Client: My starting design is a nanobody against an Imm40 family immunity protein from Gammaproteobacteria.

The target sequence is: MNIPEELKGKEITLGHLHLSEIAWRKIDALKLVGHLQSKGDFILGGDVLKKEVDGYRPNYDSWYLNQEDGDATQSAERARNYINKYPEGDYAFVFVVA

The starting binder is: EVQLVESGGGLVQPGGSLRLSCAASGFIFRAVKLYWVRQAPGKGLEWVATITSALSYTYYVDSVKGRFTISRDNAKKSLYLQMNSLRAEDTAVYYCARGRPESINREPGLINIDYRGQGTLVTVSS

Predicted starting complex, target first:
């Protein structure tokens, strides 16, 4: 996935979990949602992480798009709605993109 | 239509192993958080293990840690539970389950499911 210029350097790596996925803090995650929406990408869902003493760790929270209800715009709105339920600060998000 | 079909249950002696499978259809499998839950005779539903969608990160009830392994194969739309070092207390009907579309619950072990299969019986007996 090509990282938009405004997000370069904002990546949260998960090497401490032996994972190659990239996580994004709320403000950056919302920017990424907008970028994916503008490209027509489907955001199928994602996982949530919380910053702990030893780095970001999954906190068991997630969302997913119902296959029957979505175009790319609706998938972005659902992602945005979900992410906005979290306060700014210690949360990060990983996306599943079609 | 959402379908979850468990298989691989059976009778096994203590210390033995079984591998449970769950074939899924009717939804976008790779996007969904998945669970194994179980119900022992005369008891309520117990959470066993969870695997997340984007990260495939795993969580287990304490009683099965080190003995059970949850995994998923998104290409085959399948969920698995490898059960080793089985004990009589593991006797139960085991269910594959799909998580709800949104989860805002920060505690592992809370069952937050919207579909489960019919289950597969595991009996651990001498």
């Amino acid at each position: 996935m090509n990282i938009p210029e405004e997000l370069k350097g904002k990546e949260i790596t998960l090497g401490h979990l032996h994972l190659s996925e990239i996580a994004w803090r709320k403000i950056d995650a919302l920017k990424l949602v907008g970028h994916l929406q503008s490209k027509g990408d489907f955001i199928l869902g994602g996982d949530v992480l919380k910053k702990e003493v030893d780095g970001y760790r999954p906190n068991y929270d997630s969302w997913y798009l119902n296959q029957e209800d979505g175009d790319a715009t609706q998938s972005a709105e659902r992602a945005r709605n979900y992410i906005n339920k979290y306060p700014e600060g210690d949360y990060a998000f990983v996306f599943v993109v079609a | 239509e959402v379908q979850l079909v468990e298989s691989g249950g059976g009778l096994v002696q203590p210390g033995g192993s079984l591998r449970l499978s769950c074939a899924a259809s009717g939804f976008i499998f790779r996007a969904v958080k998945l669970y194994w839950v179980r119900q022992a005779p005369g008891k309520g539903l117990e959470w066993v293990a969870t695997i997340t969608s984007a990260l495939s990160y795993t969580y287990y009830v304490d009683s099965v840690k080190g003995r059970f392994t949850i995994s998923r194969d998104n290409a085959k739309k399948s969920l698995y539970l490898q059960m080793n070092s089985l004990r009589a207390e593991d006797t139960a009907v085991y269910y594959c389950a799909r998580g709800r579309p949104e989860s805002i619950n920060r505690e592992p072990g809370l069952i937050n499911i919207d579909y489960r299969g019919q289950g597969t019986l595991v009996t651990v007996s001498s």

How does it sit on the target?

Consultant: All the structures and outcomes here are computed predictions about the interface, not measurements. Numbering runs sequentially along each chain, without an antibody scheme.

The binder's CDR1 loop lies against target Leu44, Tyr64 and Val97. CDR2 forms hydrogen bonds around target Asp47 and settles its Leu55 among target residues including Leu14, Leu19, Leu49 and Val94. CDR3 pairs backbone to backbone with the target strand holding Ser62 and Tyr64, and reaches the target's helical Tyr82 and Lys85.

Client: Binder Ile28 in CDR1 rests on target Leu44, while binder Ile111 in CDR3 has no lasting contact. With I28T/I111L, does the binder become less sticky toward the target?

Consultant: Yes, it is predicted to be less sticky, so the start remains the running best. Binder Thr28 still meets target Leu44 and adds a backbone hydrogen bond to target Asn66, but CDR3 contacts shift. Threonine may cover leucine less well, though either mutation could be responsible.

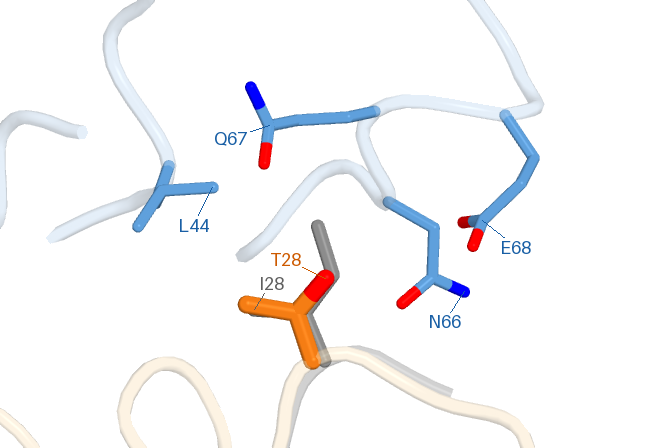
Binder mutation I28T, with the old side chain in gray, the new one in orange, and target Leu44, Asn66, Gln67 and Glu68 in blue. Only one of the repeated predictions is pictured each time, with dashes for its possible hydrogen bonds; a bond that most other predictions lack is treated as absent in the text.

Client: In CDR3, binder Pro108 leans on target Tyr60, and binder Asp114 grazes target Tyr64. Would it bind better or worse after P108A/D114P?

Consultant: Much worse, by prediction. Binder Ala108 keeps that contact and Pro114 makes none, while binder Arg106 loses its hold on target Tyr91. Proline restricts the backbone, so removing one and adding another may reshape the loop.

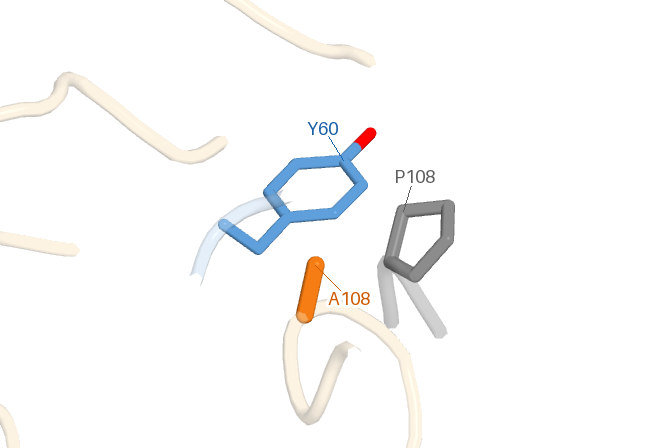
Binder mutation P108A beside target Tyr60.

Client: Binder Arg30 hydrogen-bonds to the backbone of target Val97, and binder Ala54 fits against target Asp47 and Val94. Can R30V/A54K be regarded as beneficial for engaging the target?

Consultant: No, it is predicted to be detrimental. Both new side chains reach target Val96, and the lysine also meets target Glu21. However, the Val97 bond disappears, as does the one from binder Thr52 to target Asp47. The new packing probably cannot repay those polar losses.

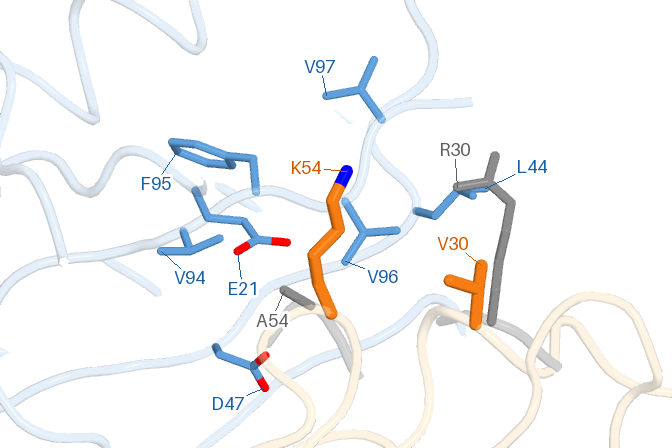
Binder mutations R30V/A54K with target Glu21, Asp47, Val94, Val96 and Val97.

Client: Binder Thr58 in CDR2 has no regular partner on the target. How does T58P stack up against the running best?

Consultant: Ahead in predicted binding, so it becomes the running best. The backbone of binder Pro58 hydrogen-bonds to target Tyr60, and that of binder Ser53 to target Asp47, although some bonds elsewhere lapse. Proline may hold CDR2 in a shape that suits this surface.

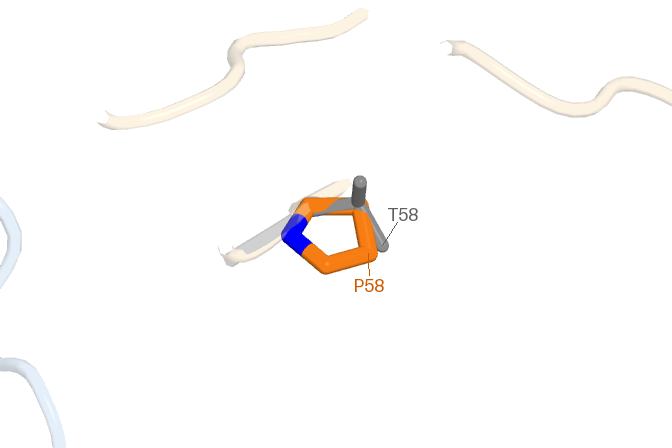
Binder mutation T58P, with no target residue near enough to be drawn.

Client: Binder Thr52 and Ser53 both hydrogen-bond to target Asp47. Does adding T52K/S53Y make the binder less sticky?

Consultant: Yes, far less sticky in the model. Binder Lys52 bonds to the target backbone at Val48, Asn59 and Asp61, and binder Tyr53 to that of target Gly46. Yet binder Arg30 loses target Val96 and Val97, and binder Ala54 loses target Val94. The larger residues may gain their contacts by displacing neighbours.

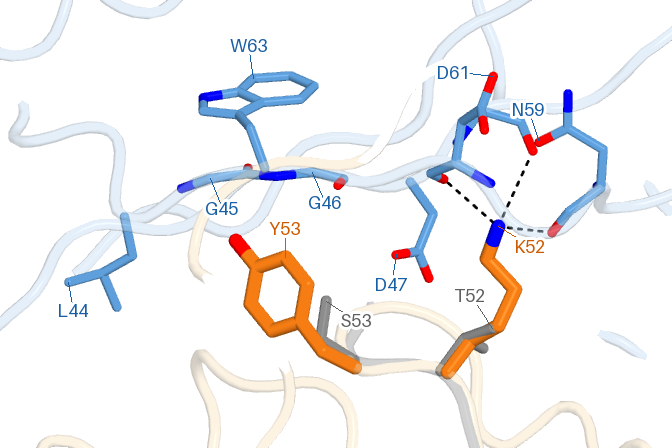
Binder mutations T52K/S53Y near target Gly46, Asp47, Val48, Asn59 and Asp61.

Client: Binder Arg30 now lies along target Val96 while bonding to Val97. Would binding be better or worse after R30Y?

Consultant: Worse, the prediction suggests. Binder Tyr30 touches target Leu44 and Val96 but lacks the Val97 bond, as valine does. Arginine's long, flexible hydrogen-bond donor seems better suited to reaching that backbone.

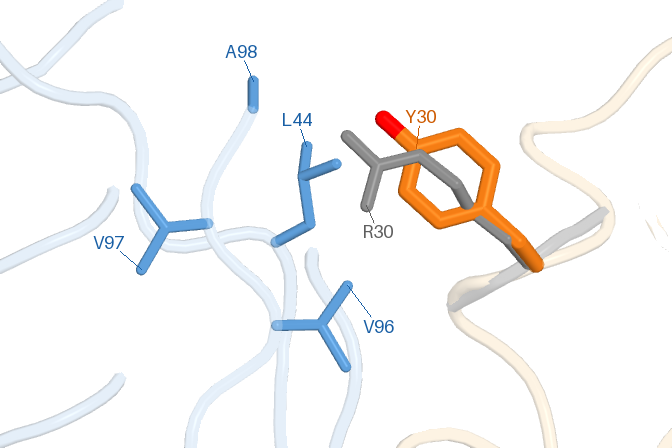
Binder mutation R30Y near target Leu44, Val96, Val97 and Ala98.

Client: Binder Ser53 holds target Asp47 through both side chain and backbone. Can S53R be considered beneficial?

Consultant: No, it is predicted to be highly detrimental. The complex has no reliable modelled arrangement, so there are no new contacts to interpret. Arginine beside aspartate sounds attractive, but this and the tyrosine variant suggest there is little room.

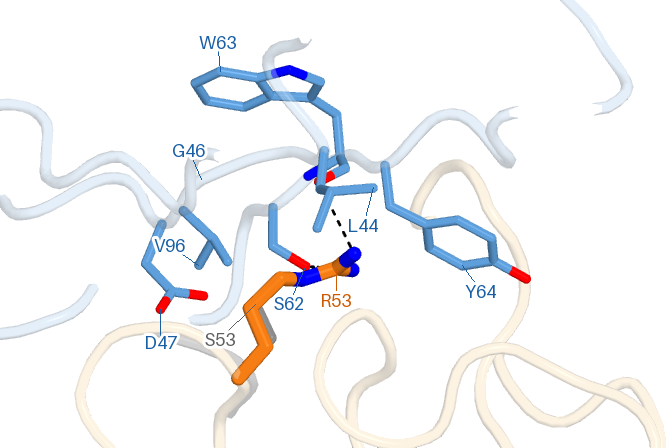
Binder mutation S53R with target Gly46, Asp47, Ser62 and Tyr64.

Client: Binder Ala54 touches target Asp47 and Val94, and binder Pro108 touches target Tyr60. How does A54G/P108E compare with the running best?

Consultant: It falls behind in computed binding. Binder Gly54 keeps its backbone bond to target Asp47 but loses the packing, and binder Glu108 finds no stable partner. Binder Thr52 also loses its bond to that aspartate. Lost nonpolar contact at either site could explain the decline.

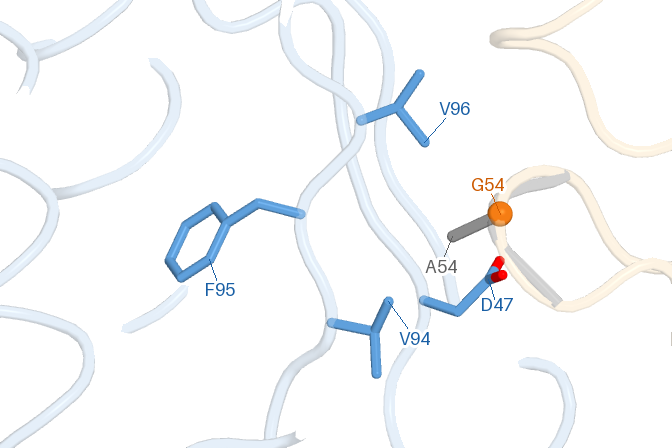
Binder mutation A54G beside target Asp47, Val94, Phe95 and Val96.

Client: In CDR3, binder Arg100 only brushes target Tyr64, and binder Asn105 bonds through its backbone to target Asp61. Is R100P/N105G less sticky?

Consultant: No, it should be about equally sticky by prediction, and it is not carried forward. Binder Pro100 remains peripheral, and Gly105 keeps the same bond, which plausibly needs no side chain.

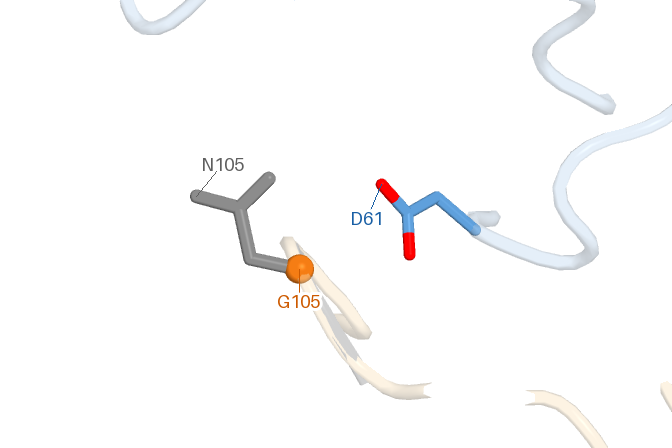
Binder mutation N105G beside target Asp61.

Client: Given binder Ala54's fit against target Asp47 and Val94, and binder Arg100's faint contact with target Tyr64, would A54G/R100P bind better or worse?

Consultant: Worse, according to the model. Binder Pro100 still just skims the target, but Gly54 again loses packing, and binder Thr52 and Arg98 lose their bonds to target Asp47 and Tyr64, respectively. Since R100P is tolerated in the previous pair, the missing alanine methyl is the likelier cause.

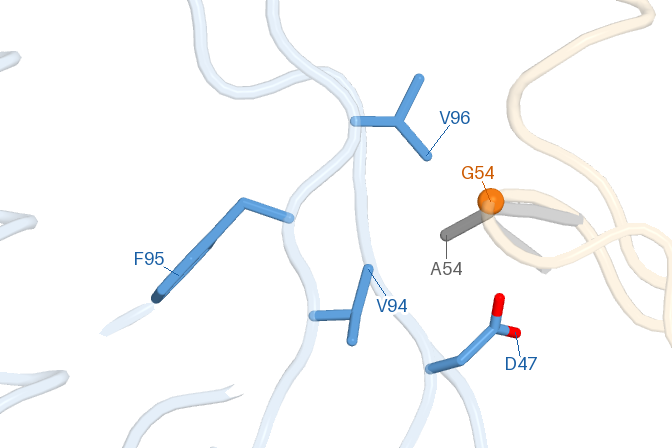
Binder mutation A54G facing target Asp47 and Val94 through Val96.

Client: Binder Leu55 nestles among target Leu14, Leu19, Leu49 and Val94, while binder Pro101 meets target Tyr64 and Asn66. Is L55Y/P101Q beneficial for engagement?

Consultant: No, it is expected to be detrimental. Binder Gln101 adds hydrogen bonds to target Tyr64 and Asp69, but binder Tyr55 loses target Leu14 and the backbone bond to target Asp47. The aromatic ring may fit this hydrophobic patch less well than leucine, though the pair leaves that unsettled.

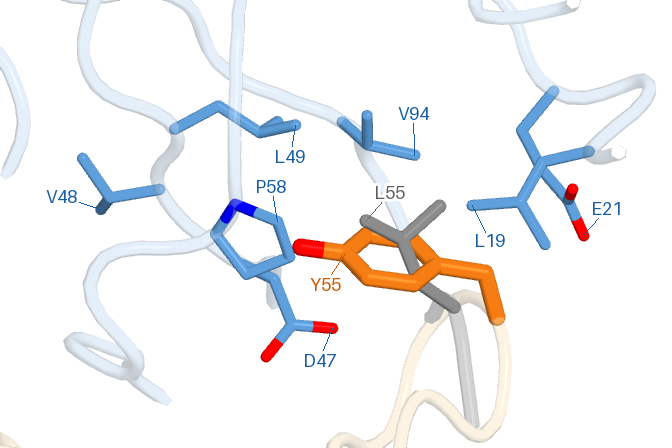
Binder mutation L55Y among target Leu19, Glu21, Asp47, Leu49, Pro58 and Val94.

Client: Binder Gly26 in CDR1 hardly reaches target Gln67. Where does G26Y stand against the running best?

Consultant: Roughly level in predicted binding, so glycine stays. Binder Tyr26 makes no persistent contact, probably because it lies outside the interface.

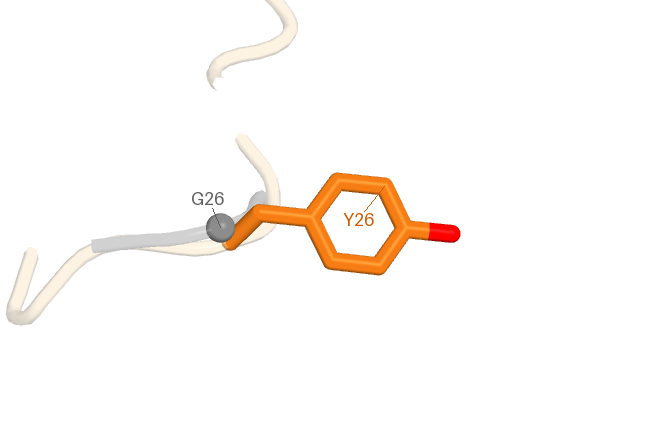
Binder mutation G26Y, with no target residue close enough to show.

Client: Binder Tyr59 in CDR2 rests against target Tyr60, and binder Arg100 grazes target Tyr64. Does Y59R/R100F make the binder less sticky?

Consultant: No, it is predicted to become stickier, and both mutations join T58P in the running best. Binder Arg59 still lies on target Tyr60, which binder Pro108 now leaves, and binder Phe100 scarcely meets target Tyr64. The contacts do not explain the gain or show which mutation supplies it.

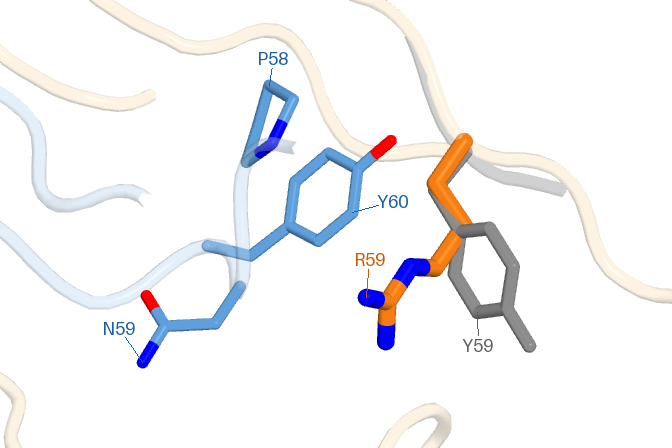
Binder mutation Y59R near target Pro58, Asn59 and Tyr60.

Client: Binder Val32 in CDR1 touches target Tyr64, and binder Ile104 in CDR3 sits against target Lys85 and Tyr86. Would it bind better or worse after V32Y/I104N?

Consultant: Far worse, as modelled. Binder Tyr32 still meets target Tyr64, but binder Gly99 loses its backbone bond there. Binder Asn104 only skims target Asp61, Tyr82 and Tyr86. Crowding by the new ring and loss of isoleucine's hydrophobic surface may both contribute.

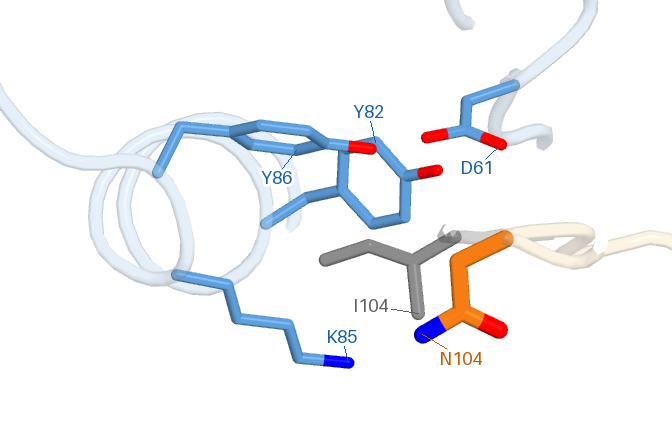
Binder mutation I104N near target Asp61, Tyr82, Lys85 and Tyr86.

Client: Binder Ser53 hydrogen-bonds to target Asp47, while binder Arg106 in CDR3 now just brushes target Asp61. Can S53A/R106E be regarded as beneficial?

Consultant: Yes, it is predicted to be beneficial, and both mutations enter the running best. Binder Ala53 keeps the backbone bond to target Asp47, so the hydroxyl appears dispensable. Binder Glu106 bonds through its backbone to target Asp61, and binder Ser103 gains a bond to the backbone of target Ser62. CDR3 may sit better, but neither mutation can be credited alone.

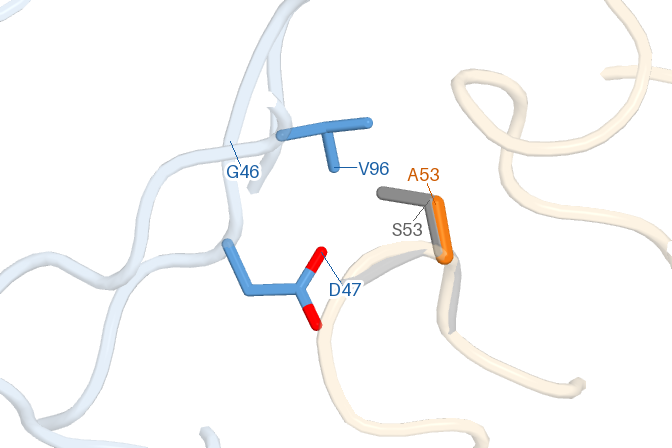
Binder mutation S53A beside target Gly46, Asp47 and Val96.

Client: Binder Ala31 and Val32 contact target Leu44 and Tyr64, respectively. How does A31W/V32M stack up against the running best?

Consultant: Far behind in predicted binding. Both contacts survive, and binder Trp31 also reaches target Tyr64 and the Leu65 backbone. However, binder Ile28 loses target Leu44, and binder Arg30 loses target Val96 and Val97. The added bulk probably pushes CDR1 out of place.

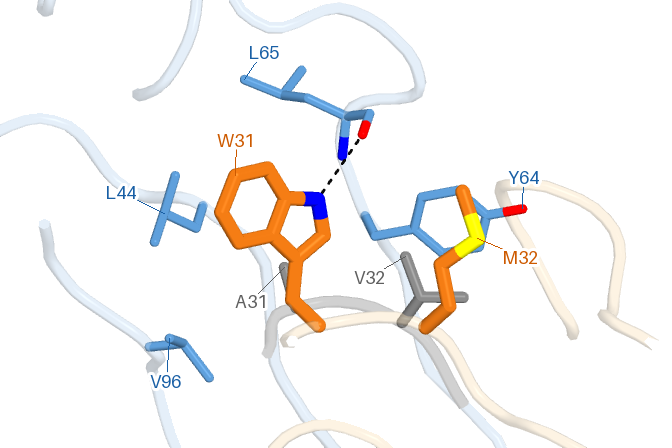
Binder mutations A31W/V32M with target Leu44, Tyr64, Leu65 and Val96.

Client: Binder Pro101 pairs with the backbone of target Tyr64 and lies against it and target Asn66. Is the P101H variant less sticky?

Consultant: No, it is computed to be about equally sticky, so proline stays. Binder His101 loses target Asn66 but keeps the pairing and packing with target Tyr64, which likely matter more.

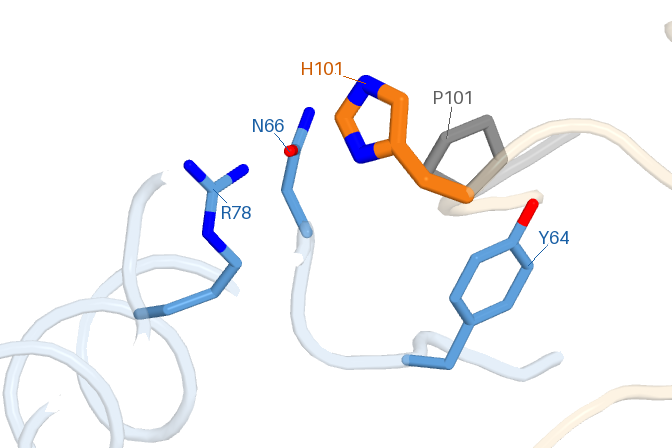
Binder mutation P101H near target Tyr64, Asn66 and Arg78.

Client: Which design comes out best overall?

Consultant: The one carrying S53A/T58P/Y59R/R100F/R106E. It is predicted to bind far better than the start, with a confidently modelled interface.

Its sequence is: EVQLVESGGGLVQPGGSLRLSCAASGFIFRAVKLYWVRQAPGKGLEWVATITAALSYPRYVDSVKGRFTISRDNAKKSLYLQMNSLRAEDTAVYYCARGFPESINEEPGLINIDYRGQGTLVTVSS

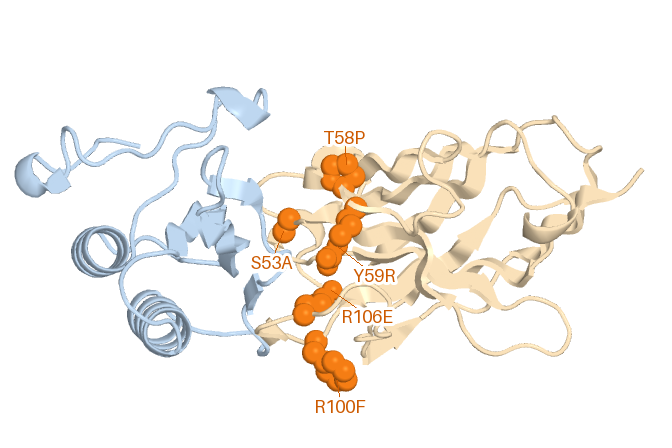
The whole final complex, with the target in pale blue, the binder in pale orange, and side chains that differ from the start as orange spheres.

Client: What does this target want from a binder?

Consultant: The predictions favor a close CDR2 fit around target Asp47, held largely by backbone hydrogen bonds. On the binder, that means compact residues at 52 and 53, alanine at 54, leucine at 55 for the hydrophobic patch, and proline at 58. In CDR1, they favor keeping binder Arg30 to reach the backbone of target Val97, with binder Ile28, Ala31 and Val32 giving nonpolar cover to target Leu44 and Tyr64.

In CDR3, they favor preserving the backbone pairing with target Ser62 and Tyr64. In the best design, binder Glu102 forms salt bridges with target Arg78 and Lys85, and hydrophobic binder Ile104 lies against target Tyr82, Lys85 and Tyr86. Y59R/R100F and S53A/R106E are supported only as pairs, while binder positions 26, 101 and 105 show some tolerance.

Above all, the predictions argue against bulk at binder position 53 and, less certainly, at 31, 32 and 52. They also disfavor glycine at 54 and the proline rearrangement P108A/D114P. Extra contacts tend not to help predicted binding when they cost the binder its established ones.